Side-chain substitutions in a minibinder against a UPF0301 protein

The target was the UPF0301 protein ENJ88_08910 from Saprospirales.

Target sequence: MEQTRIKNGMVLLAEPFMMDPNFTSAAVLLCEHTDMGTTGFILNRPLDIPVNELLPDFPDFKAPVFLGGPVQQDTLHFLHRYGPDVINDAQEVIPGVYWGGDFGQLHDLAEQHLIQPDSVRFFVGYSGWGEDQLAHELDHGSWIVADMEPAYLFKNEPENLWRDIMYSKGNHFTVLANMDTRAMLN

Starting binder: RRRRVPFEFDAPRPDTGEPARYRAVLEITEERNGVRLDLISSEPADGSTGPPFRNFSEKLAGLLLRRR

Modelled complex:
């Protein structure tokens, strides 16, 4: 695919023989694209640590934590179902999926049980591309593109997400997904 | 907004890899689209000497190695 327009709400699927170990079998949601670059989160790298290990004063809130990418792993981000009327300044990625917003409100709503853990996902670090870098990688076939669906974030089995999206694309993507017999590294 | 939170955690020592309990202070800074996590200080809780974790990323890496 030439001339793919990079936009929020694209999901990048690492091609089966991706050499960068950060992105083997990764499904990456793009949340912001500007002339300066692109920011996204790997959807299928769970960390199996509670959010309270990262935020000691956060309530017992059993929302999953993921490795969002290799950049700035001393930052924590959140994607969620709540609009800006509930969490101020939340940025819409697609209808029904929001990025960030007022963290104090997130904290307070979680303490009051006014938001649900199954509607929030936390990400340590992010995936980043500089100016023109992602366009170049798309031109070289490094990524297969899909449209985001909220279920990829909120109802996924992380170990199956990449394959499930590839299967949903059908045709030769199903064949490519089945060729990935060696991809289960670490 | 910015706040400092004292806490304790278990992790391998940065110098030896042996399990240890740490007392630490985390500084949490709200930013445009998330929070930044700065490990201001860390020390072994048992009073022993040893290097602190250099930053949050080093603490996180230690925790992930124990959980794998």
């Amino acid at each position: 695919m030439e001339q793919t327009r990079i936009k929020n709400g694209m999901v990048l699927l690492a091609e089966p023989f991706m050499m960068d170990p950060n992105f083997t079998s990764a499904a990456v949601l793009l949340c912001e694209h500007t002339d300066m670059g692109t920011t996204g989160f790997i959807l299928n790298r769970p960390l199996d640590i509670p959010v309270n290990e990262l935020l000691p004063d956060f309530p017992d809130f059993k929302a999953p934590v993921f490795l969002g990418g290799p950049v700035q792993q001393d930052t924590l981000h959140f994607l969620h179902r709540y609009g800006p009327d509930v969490i101020n300044d939340a940025q819409e990625v697609i209808p029904g999926v929001y990025w960030g917003g007022d963290f104090g409100q997130l904290h307070d709503l979680a303490e009051q049980h006014l938001i649900q853990p199954d509607s929030v996902r936390f990400f340590v670090g992010y995936s980043g591309w500089g100016e023109d870098q992602l366009a170049h990688e798309l031109d070289h076939g490094s990524w297969i593109v899909a449209d985001m669906e909220p279920a990829y974030l909120f109802k996924n089995e992380p170990e199956n997400l990449w394959r499930d999206i590839m299967y949903s694309k059908g045709n030769h993507f199903t064949v490519l997904a089945n060729m990935d017999t060696r991809a289960m590294l670490n | 907004r910015r706040r400092r939170v004292p806490f304790e955690f278990d992790a391998p020592r940065p110098d030896t890899g042996e399990p240890a309990r740490y007392r630490a202070v985390l500084e949490i800074t709200e930013e445009r689209n998330g929070v930044r996590l700065d490990l201001i200080s860390s020390e072994p809780a048992d009073g022993s000497t040893g290097p602190p974790f250099r930053n949050f990323s080093e603490k996180l890496a230690g925790l992930l190695l124990r959980r794998r």

All structures, and all judgments of whether binding rose, fell or held, were computed rather than measured.

Following Lys59Phe and Leu64Phe, the binder was predicted to bind more strongly. Both sites lay in its helix. Phe59 gave up the lysine's hydrogen bond to the backbone of target Glu53, while Phe64 touched target Ile49 as well as Leu47. Binder Leu63 also reached Ile49. Better coverage of this nonpolar patch may have helped, though neither substitution was tested alone. Both were carried forward.

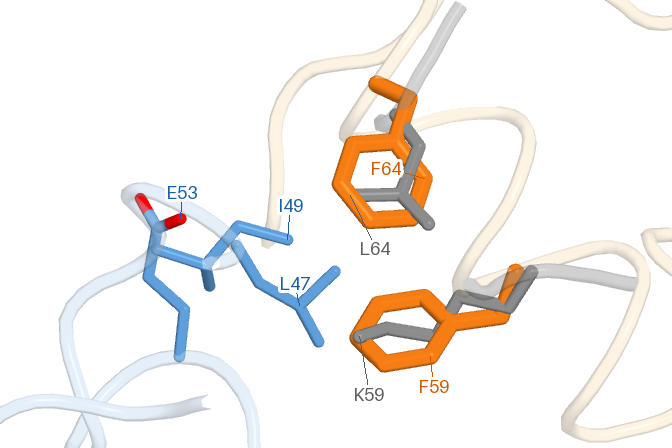
Leu64Phe and Lys59Phe near target Leu47, Ile49 and Glu53, with old side chains gray, new ones orange and target residues blue. The close-ups each come from a single predicted structure, whose polar contacts are dashed; the description keeps to bonds found in a majority of the models.

With Pro51Ala and Phe59Ala, the binding outlook was strongly negative. Binder Pro51 had no steady target contact and Phe59 only grazed target Glu53, so their contacts did not explain the drop. The two may instead have supported the binder's fold.

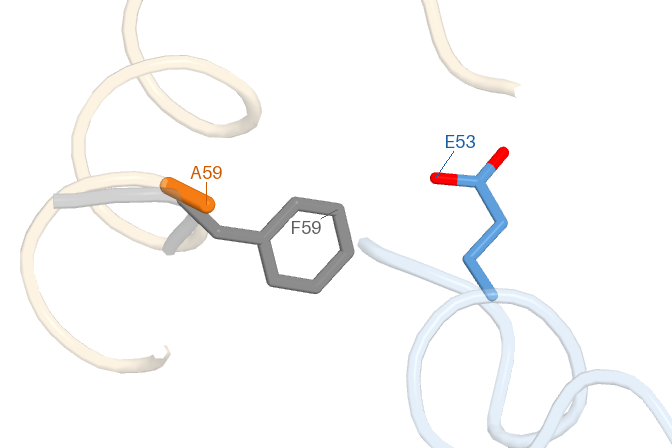
Phe59Ala beside target Glu53.

The variant with Leu26Phe, Arg32Tyr, Asn33Gln and Phe56Leu performed far worse in prediction than the best design so far. Binder position 26 lost its contact with target Pro56, and Tyr32 traded a salt bridge to target Glu32 for hydrogen bonds. Gln33 added hydrogen bonds to the target backbone, and Leu56 still touched target Asp74. The new polar contacts apparently could not offset the losses.

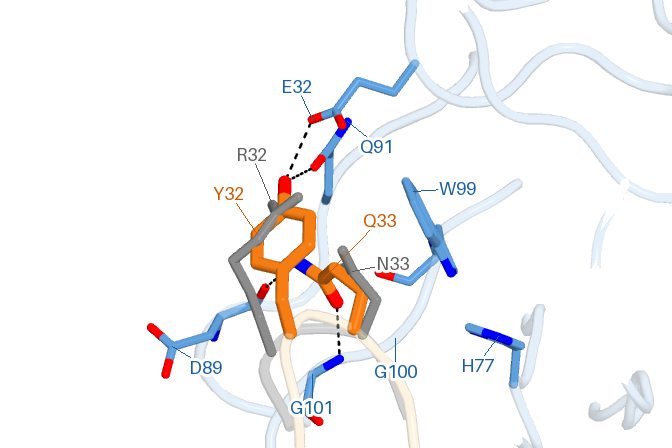
Asn33Gln and Arg32Tyr near target Glu32, Gln91 and Trp99.

One would expect the Leu26Tyr and Arg67Met variant to bind much more weakly than the best design so far. Tyr26 still rested against target Pro56. At the end of the binder's helix, Met67 lay along target Leu47, Asp48 and Ile49, but lacked the arginine's salt bridge to Glu53 and hydrogen bond to the Asp48 backbone. Both variants with a ring at position 26 had now fared badly, hinting that it suited leucine better.

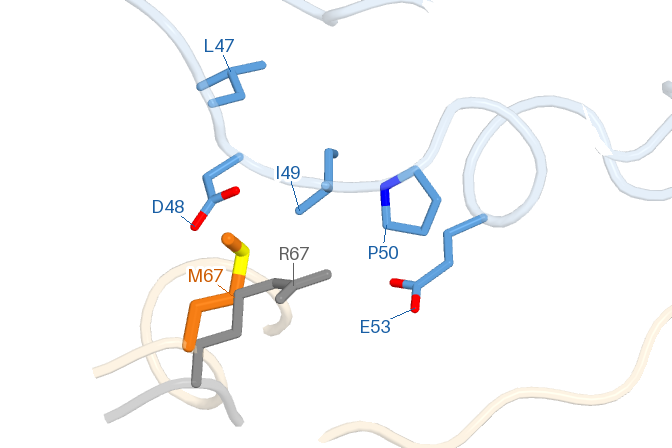
Arg67Met near target Leu47, Asp48, Ile49 and Glu53.

With Glu30Gln and Arg67Glu, engagement with the target likely remained steady. Gln30 removed a negative charge near target Asp102 and hydrogen-bonded to the backbone of Gly101 and Phe103, while Glu67 lost all the arginine's steady contacts. Either a gain cancelled a loss or neither mattered much. The pair was not kept.

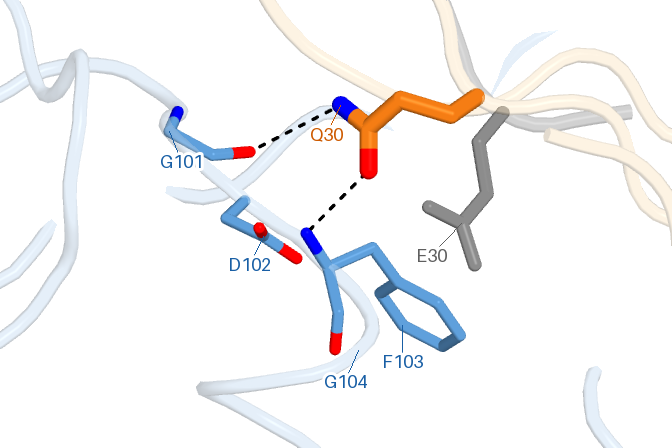
Glu30Gln beside target Gly101, Asp102 and Phe103.

Following Asn33Leu and Gly34Ser, predicted binding was far weaker. In this binder loop, Asn33 had rested against target Trp99 and made backbone hydrogen bonds to it and His77. The variant could not be placed reliably on the target, so its contacts were unknown. Leucine may have suited these largely polar surroundings poorly.

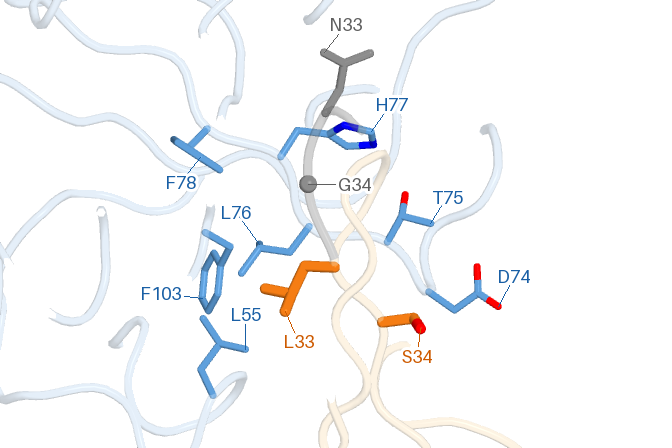
Asn33Leu and Gly34Ser laid onto the earlier design's pose, near target Leu76, His77 and Phe78.

For Val35Leu with Ser57Pro, the binding outlook was likely positive. Position 35 lay on the binder strand that paired with the target's backbone at Leu76. The longer leucine preserved that pairing and the contacts with target Leu76 and Phe103, and also reached Leu55. In the helix, Pro57 met target Gln73 and Asp74, where serine had made no steady contact. Binder Leu37, Phe56 and Leu60 gained nonpolar contacts too, suggesting a snugger fit. Both substitutions were carried forward.

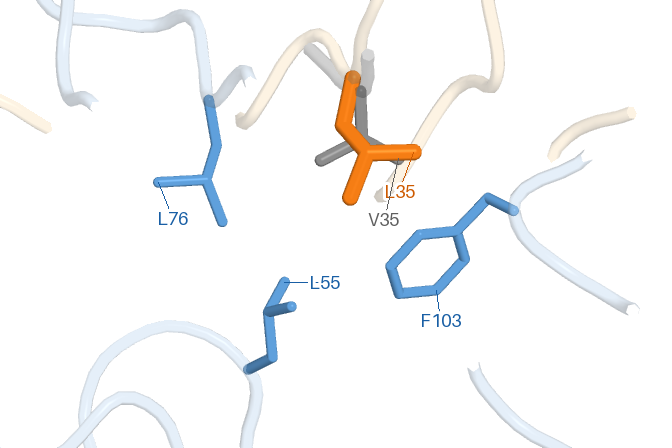
Val35Leu among target Leu55, Leu76 and Phe103.

Against the target, the variant with Arg3Ala, Arg36Tyr, Leu37Gln and Leu60Tyr was predicted to perform far worse than the best design so far. No dependable binding arrangement emerged. The substitutions removed a salt bridge to target Asp57, put a polar group where leucine had touched target Leu55, and added bulk near target Val124. Any of these could have been costly.

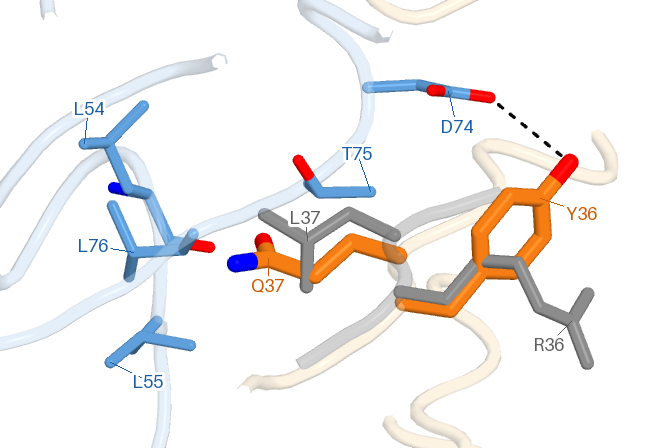
Leu37Gln and Arg36Tyr near target Leu55, Asp74 and Thr75.

One would expect the variant with Arg3Asn, Val5Tyr, Asn33Arg and Arg66His to bind more weakly than the best design so far. Arg33 formed a salt bridge with target Glu32, and Tyr5 kept the valine's contacts. However, positions 3 and 66 lost salt bridges to target Asp57 and Glu53, and binder Leu35 slipped off target Leu55. These losses plausibly outweighed the new charge pair.

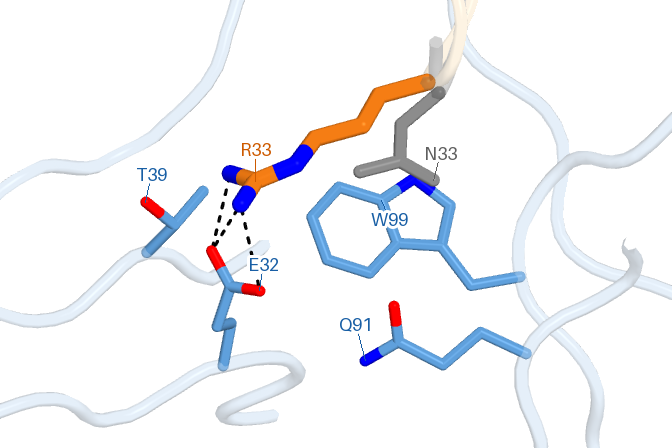
Asn33Arg near target Glu32, Gln91 and Trp99.

With Phe7Tyr, Glu30Gln, Asn33Arg and Phe64Tyr, engagement with the target likely faded. Tyr7 and Gln30 hydrogen-bonded to the target backbone, and Arg33 again paired with target Glu32. But Tyr64 only brushed target Leu47 and Ile49, while binder Leu37 and Phe56 lost target Leu55 and Leu54, respectively. Nonpolar contact seemed to count for more than the added polar bonds.

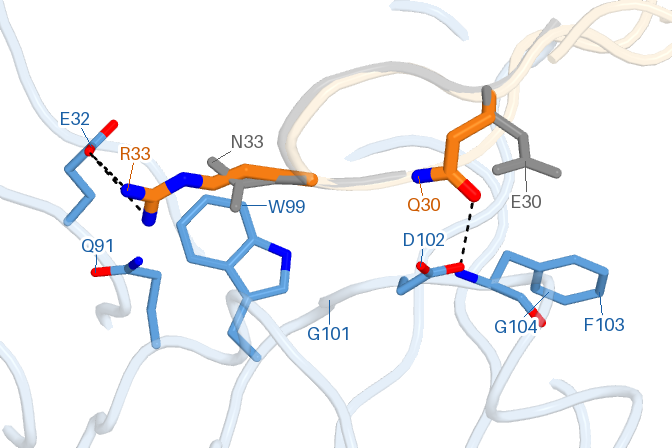
Asn33Arg and Glu30Gln near target Glu32, Trp99, Asp102 and Phe103.

Following Glu30Lys and Gly34Asn, the binder was predicted to bind about as strongly as before. Lys30 turned the repulsion from target Asp102 into a salt bridge but left Phe103. Asn34 settled against target Thr75 and His77, while binder Asn33 lost its backbone hydrogen bonds. Gains and losses appeared to balance, and neither substitution was kept.

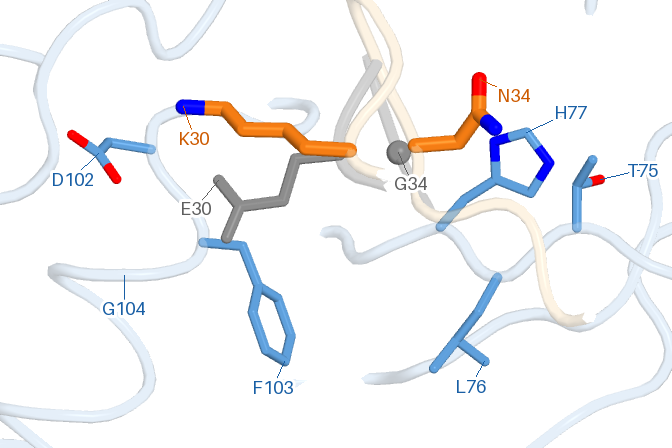
Gly34Asn and Glu30Lys near target Thr75, His77, Asp102 and Phe103.

For Asn33Arg, Gly34Ser, Phe64Leu and Arg66Tyr together, the binding outlook was likely positive. Arg33 gave up the asparagine's backbone bonds but paired with target Glu32, hydrogen-bonded to Gln91 and lay against Trp99. Ser34 met target His77, and the restored Leu64 touched both target Leu47 and Ile49. Tyr66 lost the salt bridge to target Glu53. Arg33 and Ser34 had each appeared in weaker variants, so their value probably depended on the accompanying changes. All four were carried forward.

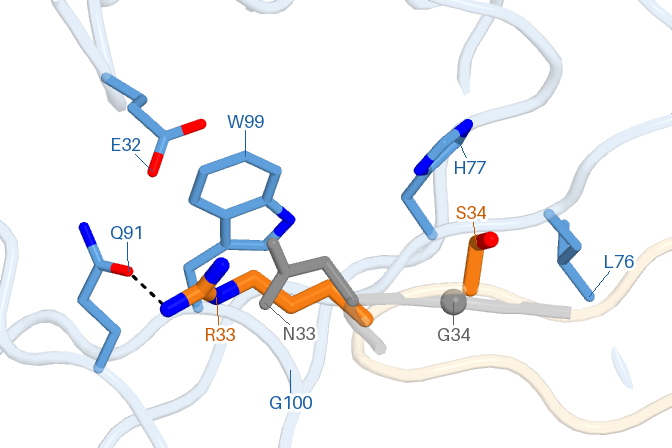
Asn33Arg and Gly34Ser near target Glu32, His77, Gln91 and Trp99.

The Pro57Ser and Leu64Phe variant performed worse in prediction than the best design so far. Ser57 only skimmed target Gln73 and lost Asp74, and Phe64 made just glancing contact with target Leu47 and Ile49. Looser seating of the helix was a plausible cause. Phenylalanine at 64 thus offered no consistent advantage over leucine.

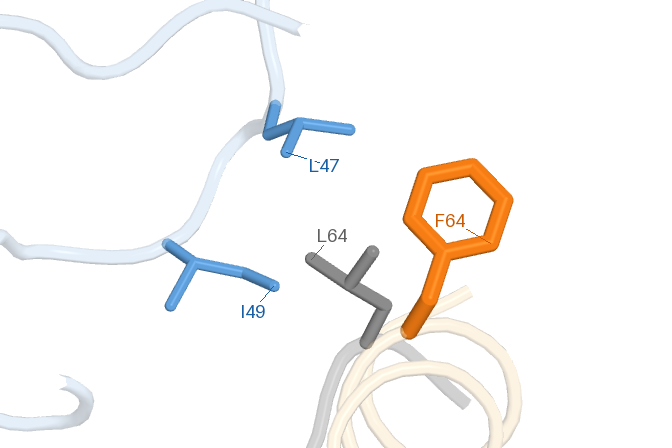
Leu64Phe beside target Leu47 and Ile49.

One would expect the Glu30Met and Arg33Lys variant to bind about as tightly as the best design so far. Met30 stayed against target Phe103 without the unfavorable charge. Lys33 retained target Gln91 and Trp99 but lost the salt bridge to Glu32. Once again, relieving the repulsion at position 30 came with no net gain, and the pair was dropped.

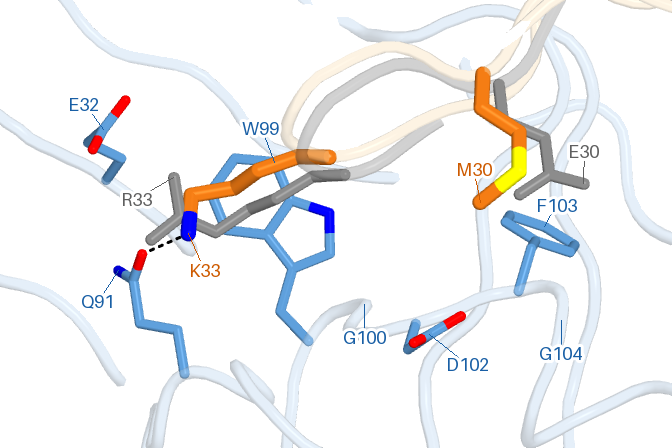
Arg33Lys and Glu30Met near target Glu32, Gln91, Trp99 and Phe103.

With Phe7Tyr, Arg32Tyr, Arg33Asn and Leu35Arg, engagement with the target likely faded sharply. Arg35 kept the backbone pairing but lost side-chain contact with target Leu55 and Leu76, and a charge was probably ill suited to that hydrophobic site. Asn33 lost target Glu32, Gln91 and Trp99. Tyr7 added a hydrogen bond to the target backbone, while Tyr32 made no lasting contact.

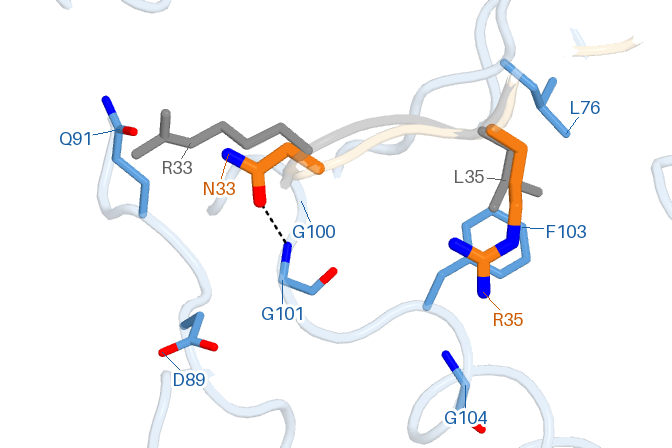
Arg33Asn and Leu35Arg near target Leu76, Gln91, Gly101 and Phe103.

Following Arg32Pro and Tyr66Ala, predicted binding was about unchanged. Binder Arg32 by now only grazed target Gly101, and Tyr66 had no steady partner, so there was probably little to lose. Neither substitution was kept.

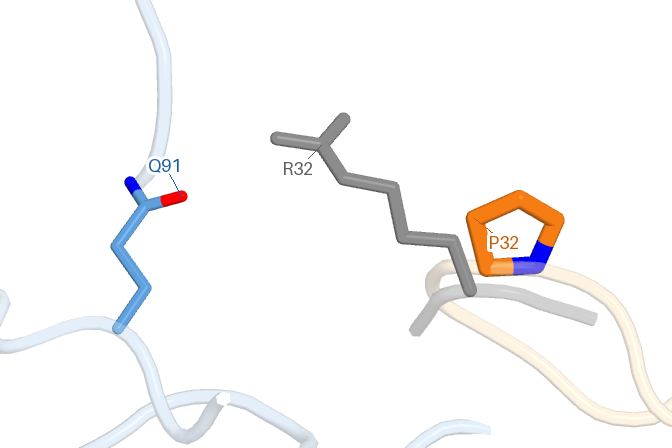
Arg32Pro near target Gln91.

For Arg3Ala, Arg33Thr, Leu35Met and Phe56His, the binding outlook was strongly negative. The binder shifted on the target, and the salt bridges to target Asp57 and Glu32 disappeared. Met35 reached target Phe78 but left Leu55. The more polar His56 lost target Leu54 and Asp74, and neighboring Pro57 lost its contacts too. With so many contacts disrupted, no single substitution could be blamed.

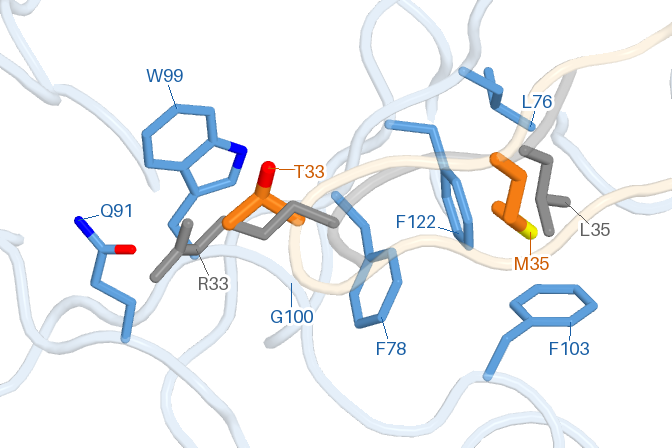
Leu35Met and Arg33Thr near target Leu76, Phe78, Trp99 and Phe103.

The best design overall differed from the start by Asn33Arg, Gly34Ser, Val35Leu, Ser57Pro, Lys59Phe and Arg66Tyr. It was predicted to bind far better, with a confidently modelled interface.

Final binder: RRRRVPFEFDAPRPDTGEPARYRAVLEITEERRSLRLDLISSEPADGSTGPPFRNFPEFLAGLLLYRR

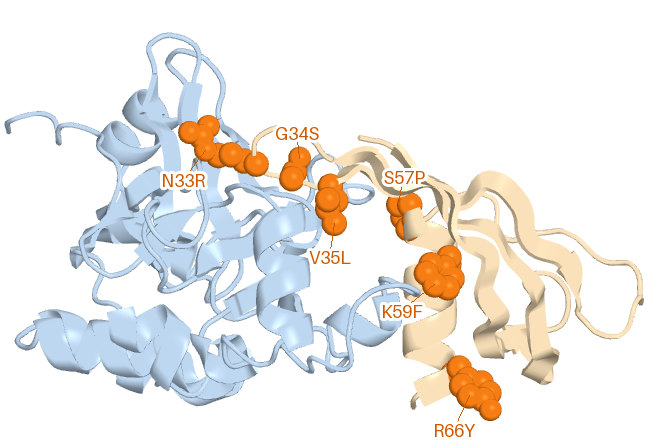
The final complex, with the target pale blue, the binder pale orange and side chains that differ from the start as orange spheres.

The predictions favored a binder strand paired with the target backbone at Asp74 and Leu76, with leucines at binder positions 35 and 37 covering target Leu55 and Leu76, and Leu35 also reaching Phe103. They favored nonpolar helix residues: Phe56 against target Leu54, Pro57 against Gln73 and Asp74, Leu60 against Val124, and Leu63 and Leu64 at the Leu47 and Ile49 patch. Binder Val5, Phe7 and Leu26 covered target Pro56. Around this core, binder arginines 3, 33 and 67 met target Asp57, Glu32 and Glu53, though the last two salt bridges could each be lost in variants that held steady.

Binder positions 30 and 66 appeared tolerant, as did 32 once Arg33 was present. The predictions disfavored variants with polar or charged residues at 35, 37 or 56, aromatic rings at 26 or 60, no arginine at 3, or alanines at 51 and 59. Because substitutions always came in groups, these preferences remained inferences, but added hydrogen bonds repeatedly failed to rescue predicted binding when nonpolar contacts were lost.